Side-chain substitutions in a minibinder against a DUF4326 domain

A tyrosine on a surface loop is the most distinctive residue of this site on a DUF4326 domain-containing protein from Chloroflexota. It shares the site with a tryptophan on another loop and with positively charged lysines and arginines. The binder was a helical miniprotein of 81 residues. All the structures and binding outcomes described here came from computer models, and none was measured.

Target sequence: MCSITNFKRYGSIQALNQAFGDHWVYIGRANSYAGLEQSPLANPFKVKDFGGRGRTLPHYRRWLWERIQAGDEVILNALKAIADDTVLVCWCKPGPCHGDVVKAAAAWVRNQTDA

Starting binder sequence: MSERDVRRSADEVMRAMVRGERAADAAVDRVIDRALRAAGTSDLRVARRFAERVVDEMGRHNDDMAMSAADDFLRVLRRRQ

Structure prediction before any mutation:
């Protein structure tokens, strides 16, 4: 099963590589402090604009599924790179996290050829 | 505490967060101590109010980091109660 962790637990890309090899995927916004580039799966809805943590998640869910249904290749390719043993890396956990939406979407994309 | 103190504290926490969880906890702890010392009190509500200002400042820079720091501040404040 795909899991989610906070970058802070590892503190560096090198530590993530040591722990997980190539089996982790960053899903957050660009972060020059950590040397992390913007993920296409990053949550575009800011907590400040929506009145609190977790309140962006219904909007994120709608946005992501709309992009999937539209056949957005950047989004679909990002989701296809997420396997059952992939560790998703964010800054959100243990709080509400868009990674839970990503996890569900990636599972759905993987299962499209089985039905 | 001044707006300069808020900005300095926000930068301190952000830099610590990319060194790891232990460094982040230590930075949050130092910010809390500084707020209490500056106010001459042991009342954690004073430290909480300052922490909220720091988190707001971090949010102007990086929303993800601000959310993570809010968790750290709450955890450390609860430990002190």
């Amino acid at each position: 099963m795909c899991s989610i962790t906070n970058f802070k637990r590892y503190g560096s890309i090198q530590a993530l590589n040591q722990a997980f090899g190539d089996h982790w995927v960053y899903i957050g916004r660009a972060n020059s402090y950590a040397g992390l580039e913007q993920s296409p799966l990053a949550n575009p809805f800011k907590v400040k604009d929506f009145g609190g943590r977790g309140r962006t998640l219904p909007h994120y869910r709608r946005w992501l599924w709309e992009r999937i249904q539209a056949g957005d290749e950047v989004i679909l390719n990002a989701l296809k790179a997420i396997a059952d043993d992939t560790v998703l890396v964010c800054w959100c956990k243990p709080g509400p996290c868009h990674g839970d939406v990503v996890k569900a979407a990636a599972a759905w994309v993987r299962n499209q050829t089985d039905a | 505490m001044s707006e300069r103190d808020v900005r300095r504290s926000a930068d301190e926490v952000m830099r610590a967060m990319v060194r790891g969880e232990r460094a982040a906890d230590a930075a949050v702890d130092r910010v809390i101590d500084r707020a209490l010392r500056a106010a001459g009190t042991s009342d954690l509500r004073v430290a909480r109010r300052f922490a909220e200002r720091v988190v707001d400042e971090m949010g102007r820079h990086n929303d993800d980091m601000a959310m993570s720091a809010a968790d750290d501040f709450l955890r450390v404040l609860r430990r002190r109660q």

In the starting complex, the binder's first helix lay against target Tyr33, while its fourth helix met target Trp91 and offered aspartates to target Lys8, Arg29 and Arg53. Each variant carried one substitution in the best design so far and was ranked against that design for predicted binding.

Variant 1. Changing binder Asp63 to Val, in the fourth helix, made the design rank worse. The aspartate had formed a salt bridge with target Arg29 and a hydrogen bond to the backbone of Val47, while resting against Lys46 and Val47. A valine side chain can make neither polar interaction, which probably explains the decline, although the variant could not be placed reliably on the target. Asp63 was retained.

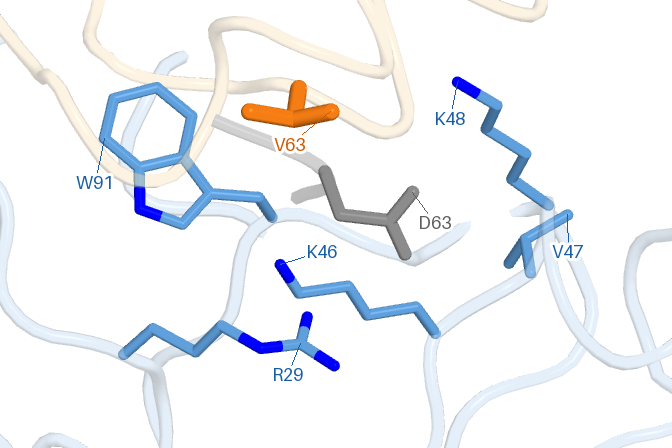
Binder Asp63 to Val, laid onto the earlier design's pose near target Arg29, Lys46 and Val47, with the old side chain in gray, the new one in orange and target residues in blue. In every panel, a dashed line is a polar contact in that particular model; the text goes by what most predictions agree on, which may be fewer bonds.

Variant 2. With binder Met17 changed to Gln in the first helix, the design ranked about the same. Methionine had touched target Lys8 and Trp91, whereas the more polar glutamine kept only Lys8. Elsewhere, binder Met65 gained contact with target Tyr33. Either this offset the loss or the contact with Trp91 had mattered little, and the substitution was not kept.

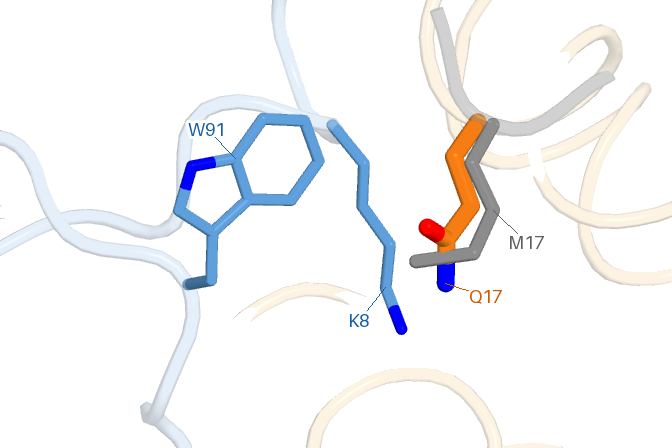
Binder Met17 to Gln, beside target Lys8 and Trp91.

Variant 3. Replacing binder His61 with Phe, in the third helix, gave a design that ranked better. Histidine had made no lasting contact with the target, but phenylalanine settled against Asn31 and Tyr33. Its larger, nonpolar ring was plausibly better suited to covering this loop and its tyrosine. Nearby, binder Asp64 gained contact with target Cys92 and lost a hydrogen bond to the backbone of Arg29. This variant became the best design so far.

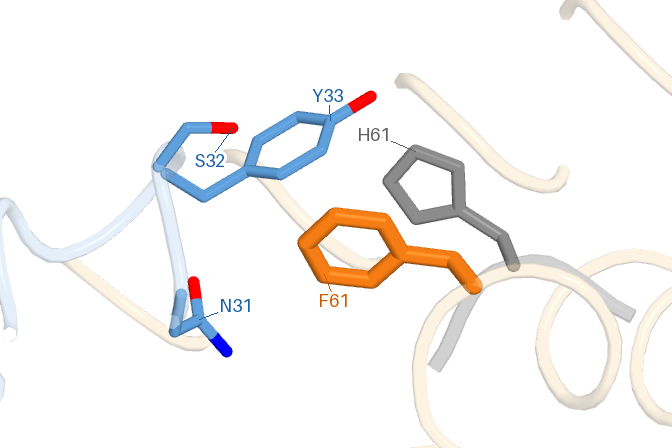
Binder His61 to Phe, with target Asn31, Ser32 and Tyr33.

Variant 4. The substitution of binder Phe61 to Asp ranked far worse. Aspartate held no stable contact with the target, leaving Asn31 and Tyr33 without the ring's cover, and binder Ala24 also parted from target Lys8. A short, charged side chain is costly to remove from water and was probably a poor match for this patch. Phe61 stayed.

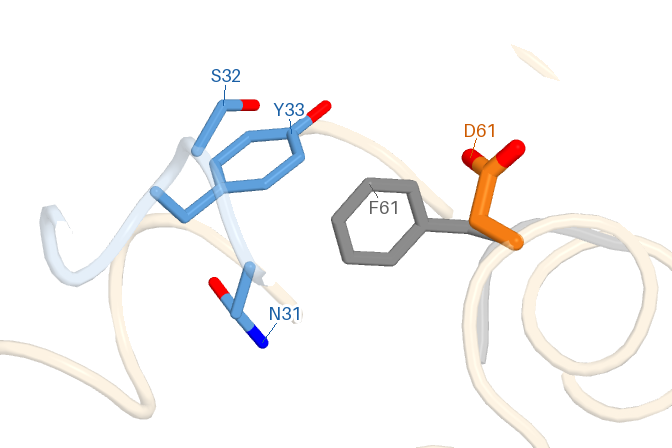
Binder Phe61 to Asp, with target Asn31, Ser32 and Tyr33.

Variant 5. When binder Met14, in the first helix, was changed to Tyr, the design ranked far worse. Both side chains lay against target Tyr33, so the contacts alone did not explain the drop. One possibility is that the flexible methionine could follow the shape of the target's ring in a space too tight for a rigid aromatic group. Methionine was kept.

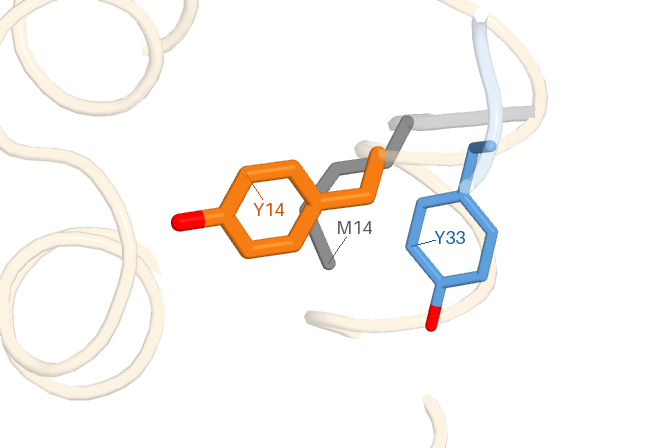
Binder Met14 to Tyr, next to target Tyr33.

Variant 6. Binder Ser68 to Trp, in the fourth helix, ranked far worse. The serine had hydrogen-bonded to target Asn6 and Lys8, with its backbone also bonding to Lys8. No dependable bound arrangement emerged for the variant. Such a large side chain probably could not fit where a small hydroxyl group had approached the target so closely, and the serine remained.

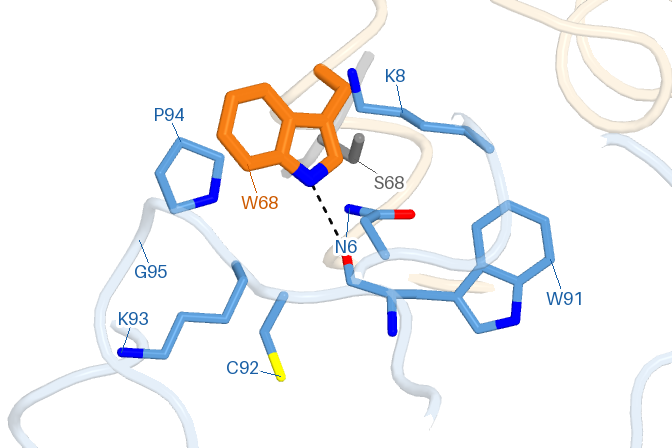
Binder Ser68 to Trp, among target Asn6, Lys8, Trp91 and Cys92.

Variant 7. Exchanging binder Asp72 for Thr, further along the fourth helix, left the ranking essentially unchanged. The salt bridge to target Lys8 gave way to a hydrogen bond with the same lysine, and binder Arg75 now brought its own positive charge close to it. A neutral polar partner therefore seemed sufficient here. With no advantage to show, the threonine was not adopted.

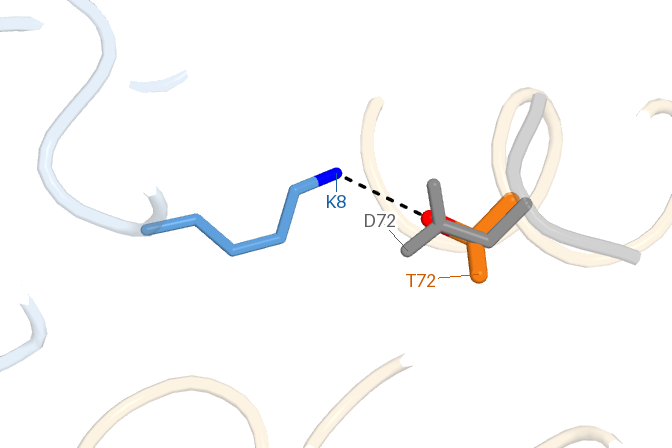
Binder Asp72 to Thr, facing target Lys8.

Variant 8. The design with binder Asp72 changed to Trp ranked far worse. Tryptophan removed the carboxylate that had paired with target Lys8, and the binder's position on the target became uncertain. Since threonine had been tolerated, the lost charge was unlikely to be the whole cause. Bulk, or the lack of a good hydrogen-bond acceptor for the lysine, was a likelier reason. Asp72 was left in place.

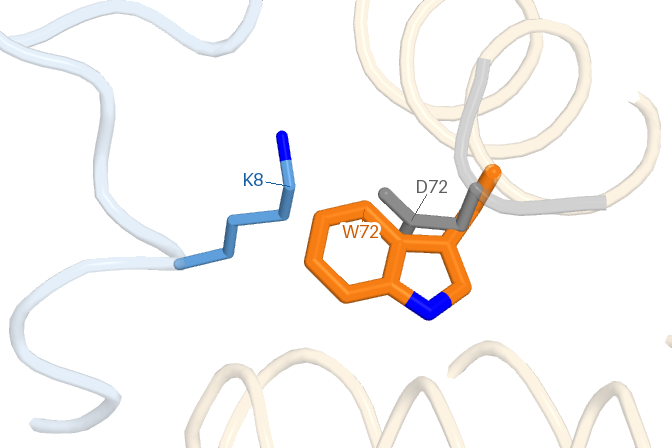
Binder Asp72 to Trp, facing target Lys8.

Variant 9. Substituting binder Phe61 with Ile made the design rank worse. Isoleucine only grazed target Tyr33 and missed Asn31. Binder Asn62, Asp64 and Met67 gained hydrogen bonds to target Ala30, Arg29 and Arg53, respectively, while Asp64 lost contact with Cys92. The new bonds evidently did not compensate, suggesting that position 61 needed the reach and flat face of phenylalanine as well as its hydrophobicity. The ring was retained.

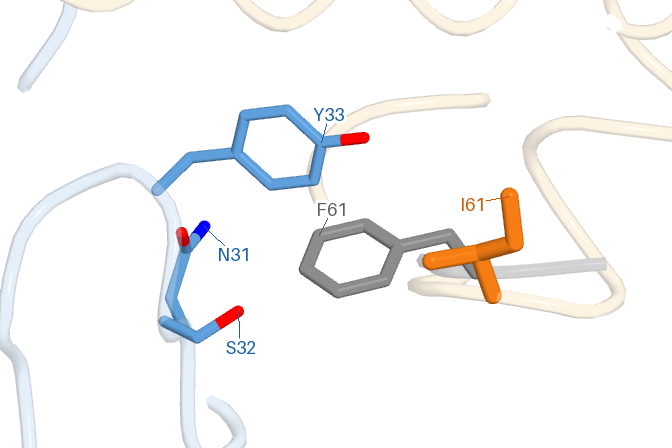
Binder Phe61 to Ile, with target Asn31, Ser32 and Tyr33.

Variant 10. Changing binder Arg19 to Thr, in the first helix, produced a design that ranked better. Arginine had only brushed target Gly11, and threonine made similarly faint contact with Tyr10 and Gly11. Binder Ala24 lost its contact with target Lys8. These changes did not account for the gain, though removing a positive charge near target Lys8 and Arg9 may have eased repulsion. Thr19 joined Phe61 in the best design so far.

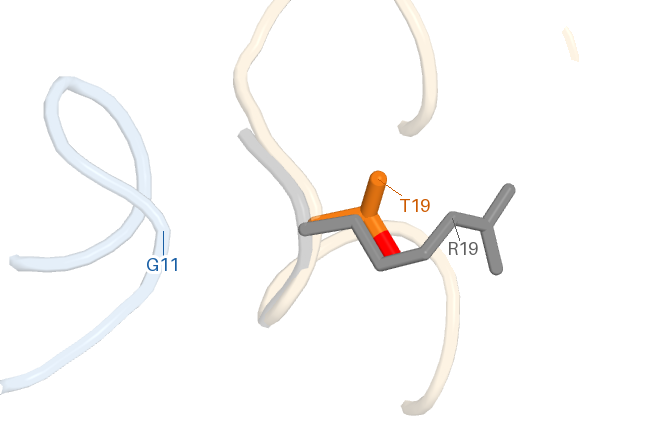
Binder Arg19 to Thr, near target Gly11.

Variant 11. Binder Glu21 to Pro, in the second helix, ranked roughly level with the best design so far. Glutamate had rested against target Arg9 and shared a main-chain hydrogen bond with Lys8. Proline, which has no backbone amide hydrogen to donate, kept the Arg9 contact but lost that bond. Neither the bond nor the negative charge appeared essential, and the proline was not carried forward.

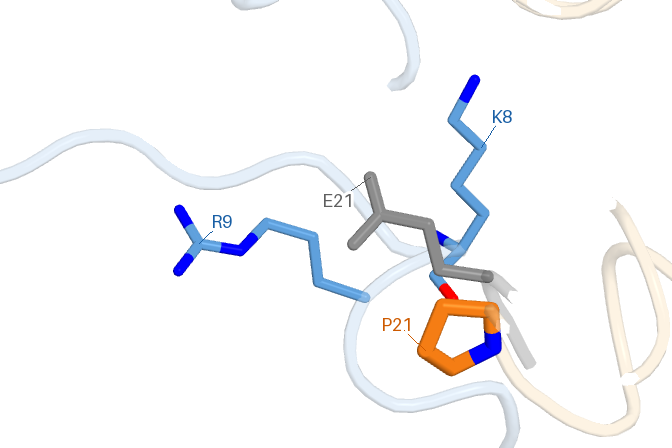
Binder Glu21 to Pro, beside target Lys8 and Arg9.

Variant 12. With binder Asn62 changed to Arg, in the loop between the third and fourth helices, the design ranked far worse. Asparagine had sat loosely near target Tyr26, Arg29, Ala30, Asn31 and Trp91. Arginine hydrogen-bonded to the backbone of Ala30 and leaned on Asn31, but binder Phe61 lost contact with both Asn31 and Tyr33. The long side chain seemed to have gained its contacts at the expense of a more valuable neighbor, and its charge may have been unwelcome near Arg29. Asn62 stayed.

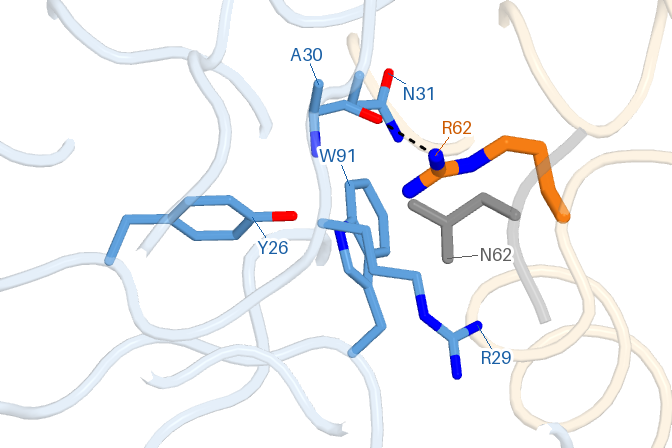
Binder Asn62 to Arg, among target Tyr26, Arg29, Ala30, Asn31 and Trp91.

Variant 13. Replacing binder Met65 with Thr, in the fourth helix, gave a design that ranked worse. Threonine still touched target Trp91, as methionine had. Binder Ser68 also came against Trp91, and Asp64 gained a salt bridge with target Arg29 and a hydrogen bond to its backbone. However, binder Phe61 again came away from target Asn31 and Tyr33. The longer methionine may have supported the arrangement that seated this ring, and it was kept.

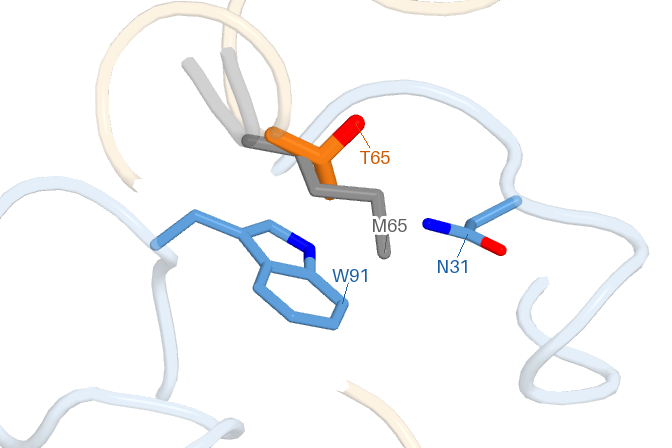
Binder Met65 to Thr, with target Asn31 and Trp91.

Variant 14. The substitution of binder Asp64 to Met, in the fourth helix, ranked better. Although the aspartate had paired with target Arg29 in the starting design, by this stage it merely lay against Trp91 and Cys92. Methionine gave up Trp91, kept Cys92 and extended to Asn43, Val47 and Arg53. A flexible, nonpolar chain probably filled this space better than a carboxylate without a steady charged partner. Met64 was carried into the best design so far, alongside Thr19 and Phe61.

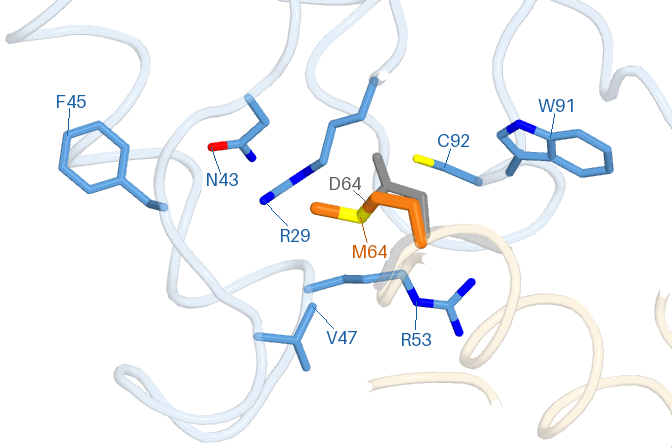
Binder Asp64 to Met, surrounded by target Arg29, Asn43, Val47, Arg53, Trp91 and Cys92.

Variant 15. When binder Phe61 was changed to Met, the design ranked far worse. Methionine maintained contact with target Tyr33 but not with Asn31. As with isoleucine, a nonpolar chain did not replace the ring, which suggested that spanning both target residues mattered. The contacts did not explain why this drop was steeper than isoleucine's. Phe61 was retained.

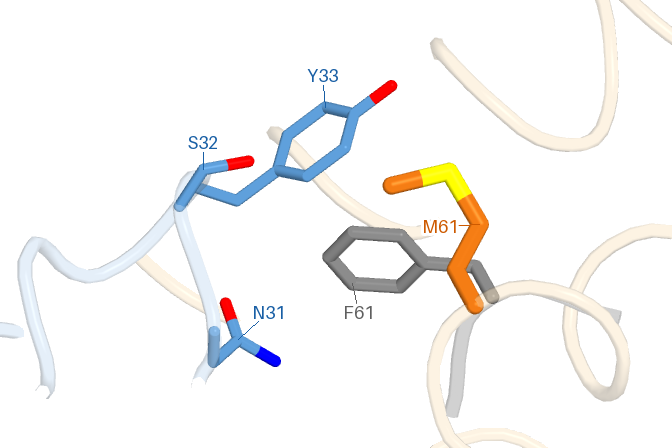
Binder Phe61 to Met, with target Asn31, Ser32 and Tyr33.

Variant 16. Binder Asp63 to Leu ranked far worse. Leucine lay against target Lys46 and Val47 but could form neither the salt bridge with Arg29 nor the hydrogen bond to the Val47 backbone. Binder Met64 also lost contact with target Asn43 and Val47, and Met67 with Val47. Taken with the valine result, this suggested that the aspartate's polar bonds anchored this end of the fourth helix and helped position its neighbors. Asp63 remained.

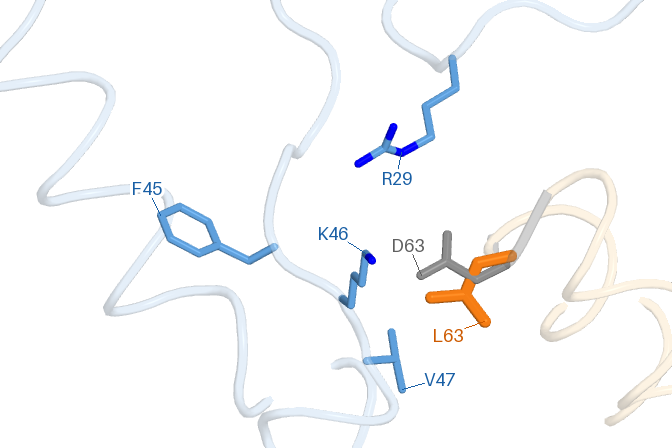
Binder Asp63 to Leu, near target Arg29, Phe45, Lys46 and Val47.

Variant 17. Changing binder Arg15 to Phe, in the first helix, made the design rank far worse. Arginine had lain against target Tyr33, whereas phenylalanine scarcely reached it, and binder Met64 lost contact with target Arg53. Arginine's long chain and flat, charged tip can fit closely against an aromatic ring, an arrangement that phenylalanine apparently could not reproduce. The arginine was kept.

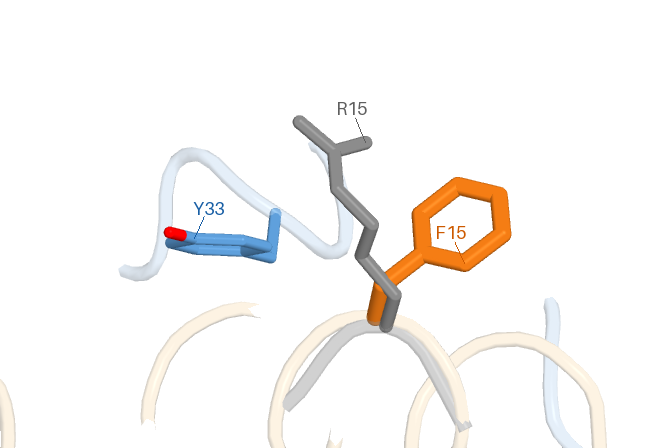
Binder Arg15 to Phe, next to target Tyr33.

Variant 18. The design with binder Met14 changed to Phe ranked far worse. Phenylalanine touched target Tyr33 as methionine had, but binder Phe61 lost contact with target Asn31. Since tyrosine had also fared badly here, the problem was probably the ring common to both, which may have crowded the side chains gathered around Tyr33. Met14 stayed.

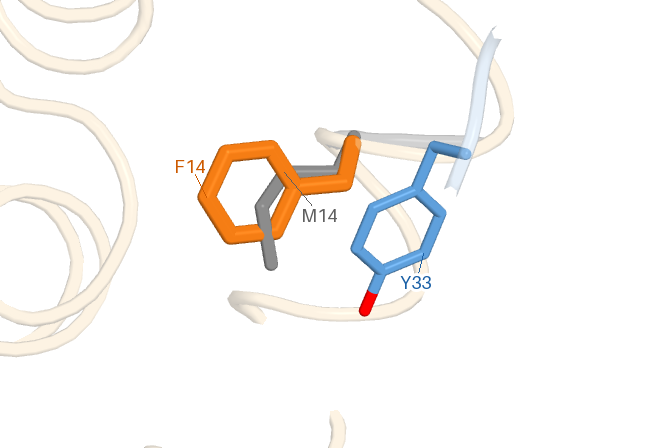
Binder Met14 to Phe, next to target Tyr33.

The best design overall was variant 14, which combined Arg19 to Thr, His61 to Phe and Asp64 to Met. It ranked far better than the starting design, and its interface was predicted with confidence.

Final binder sequence: MSERDVRRSADEVMRAMVTGERAADAAVDRVIDRALRAAGTSDLRVARRFAERVVDEMGRFNDMMAMSAADDFLRVLRRRQ

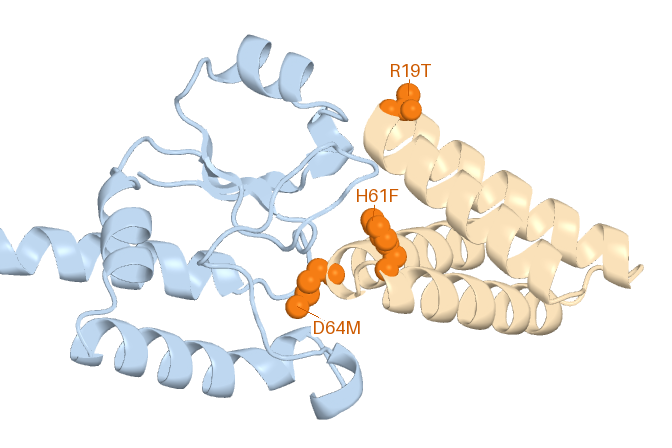
The whole final complex, with the target in pale blue, the binder in pale orange and the side chains that differ from the start as orange spheres.

Around target Tyr33, the predictions favored phenylalanine at binder position 61, where it also reached Asn31, together with flexible methionine at 14 and arginine at 15. They disfavored aspartate or an aliphatic chain at 61, aromatic rings at 14, phenylalanine at 15, and changes that unseated Phe61, such as arginine at 62 or threonine at 65. Binder Asp11 and Val18 also contacted Tyr33 but were never varied.

Along the fourth helix, the predictions favored aspartate over a nonpolar residue at 63, facing target Arg29 and the Val47 backbone, but methionine over aspartate at 64, between target Asn43, Val47, Arg53 and Cys92. Methionine was preferred at 65, against target Trp91. Near target Lys8, small polar side chains suited the site: serine at 68 and aspartate or threonine at 72, with tryptophan best avoided at both. Binder Met67 and Asp71, which met target Arg53, went untested. Positions 17 and 21 tolerated the changes tried, and threonine was favored over arginine at 19, on the rim of the interface.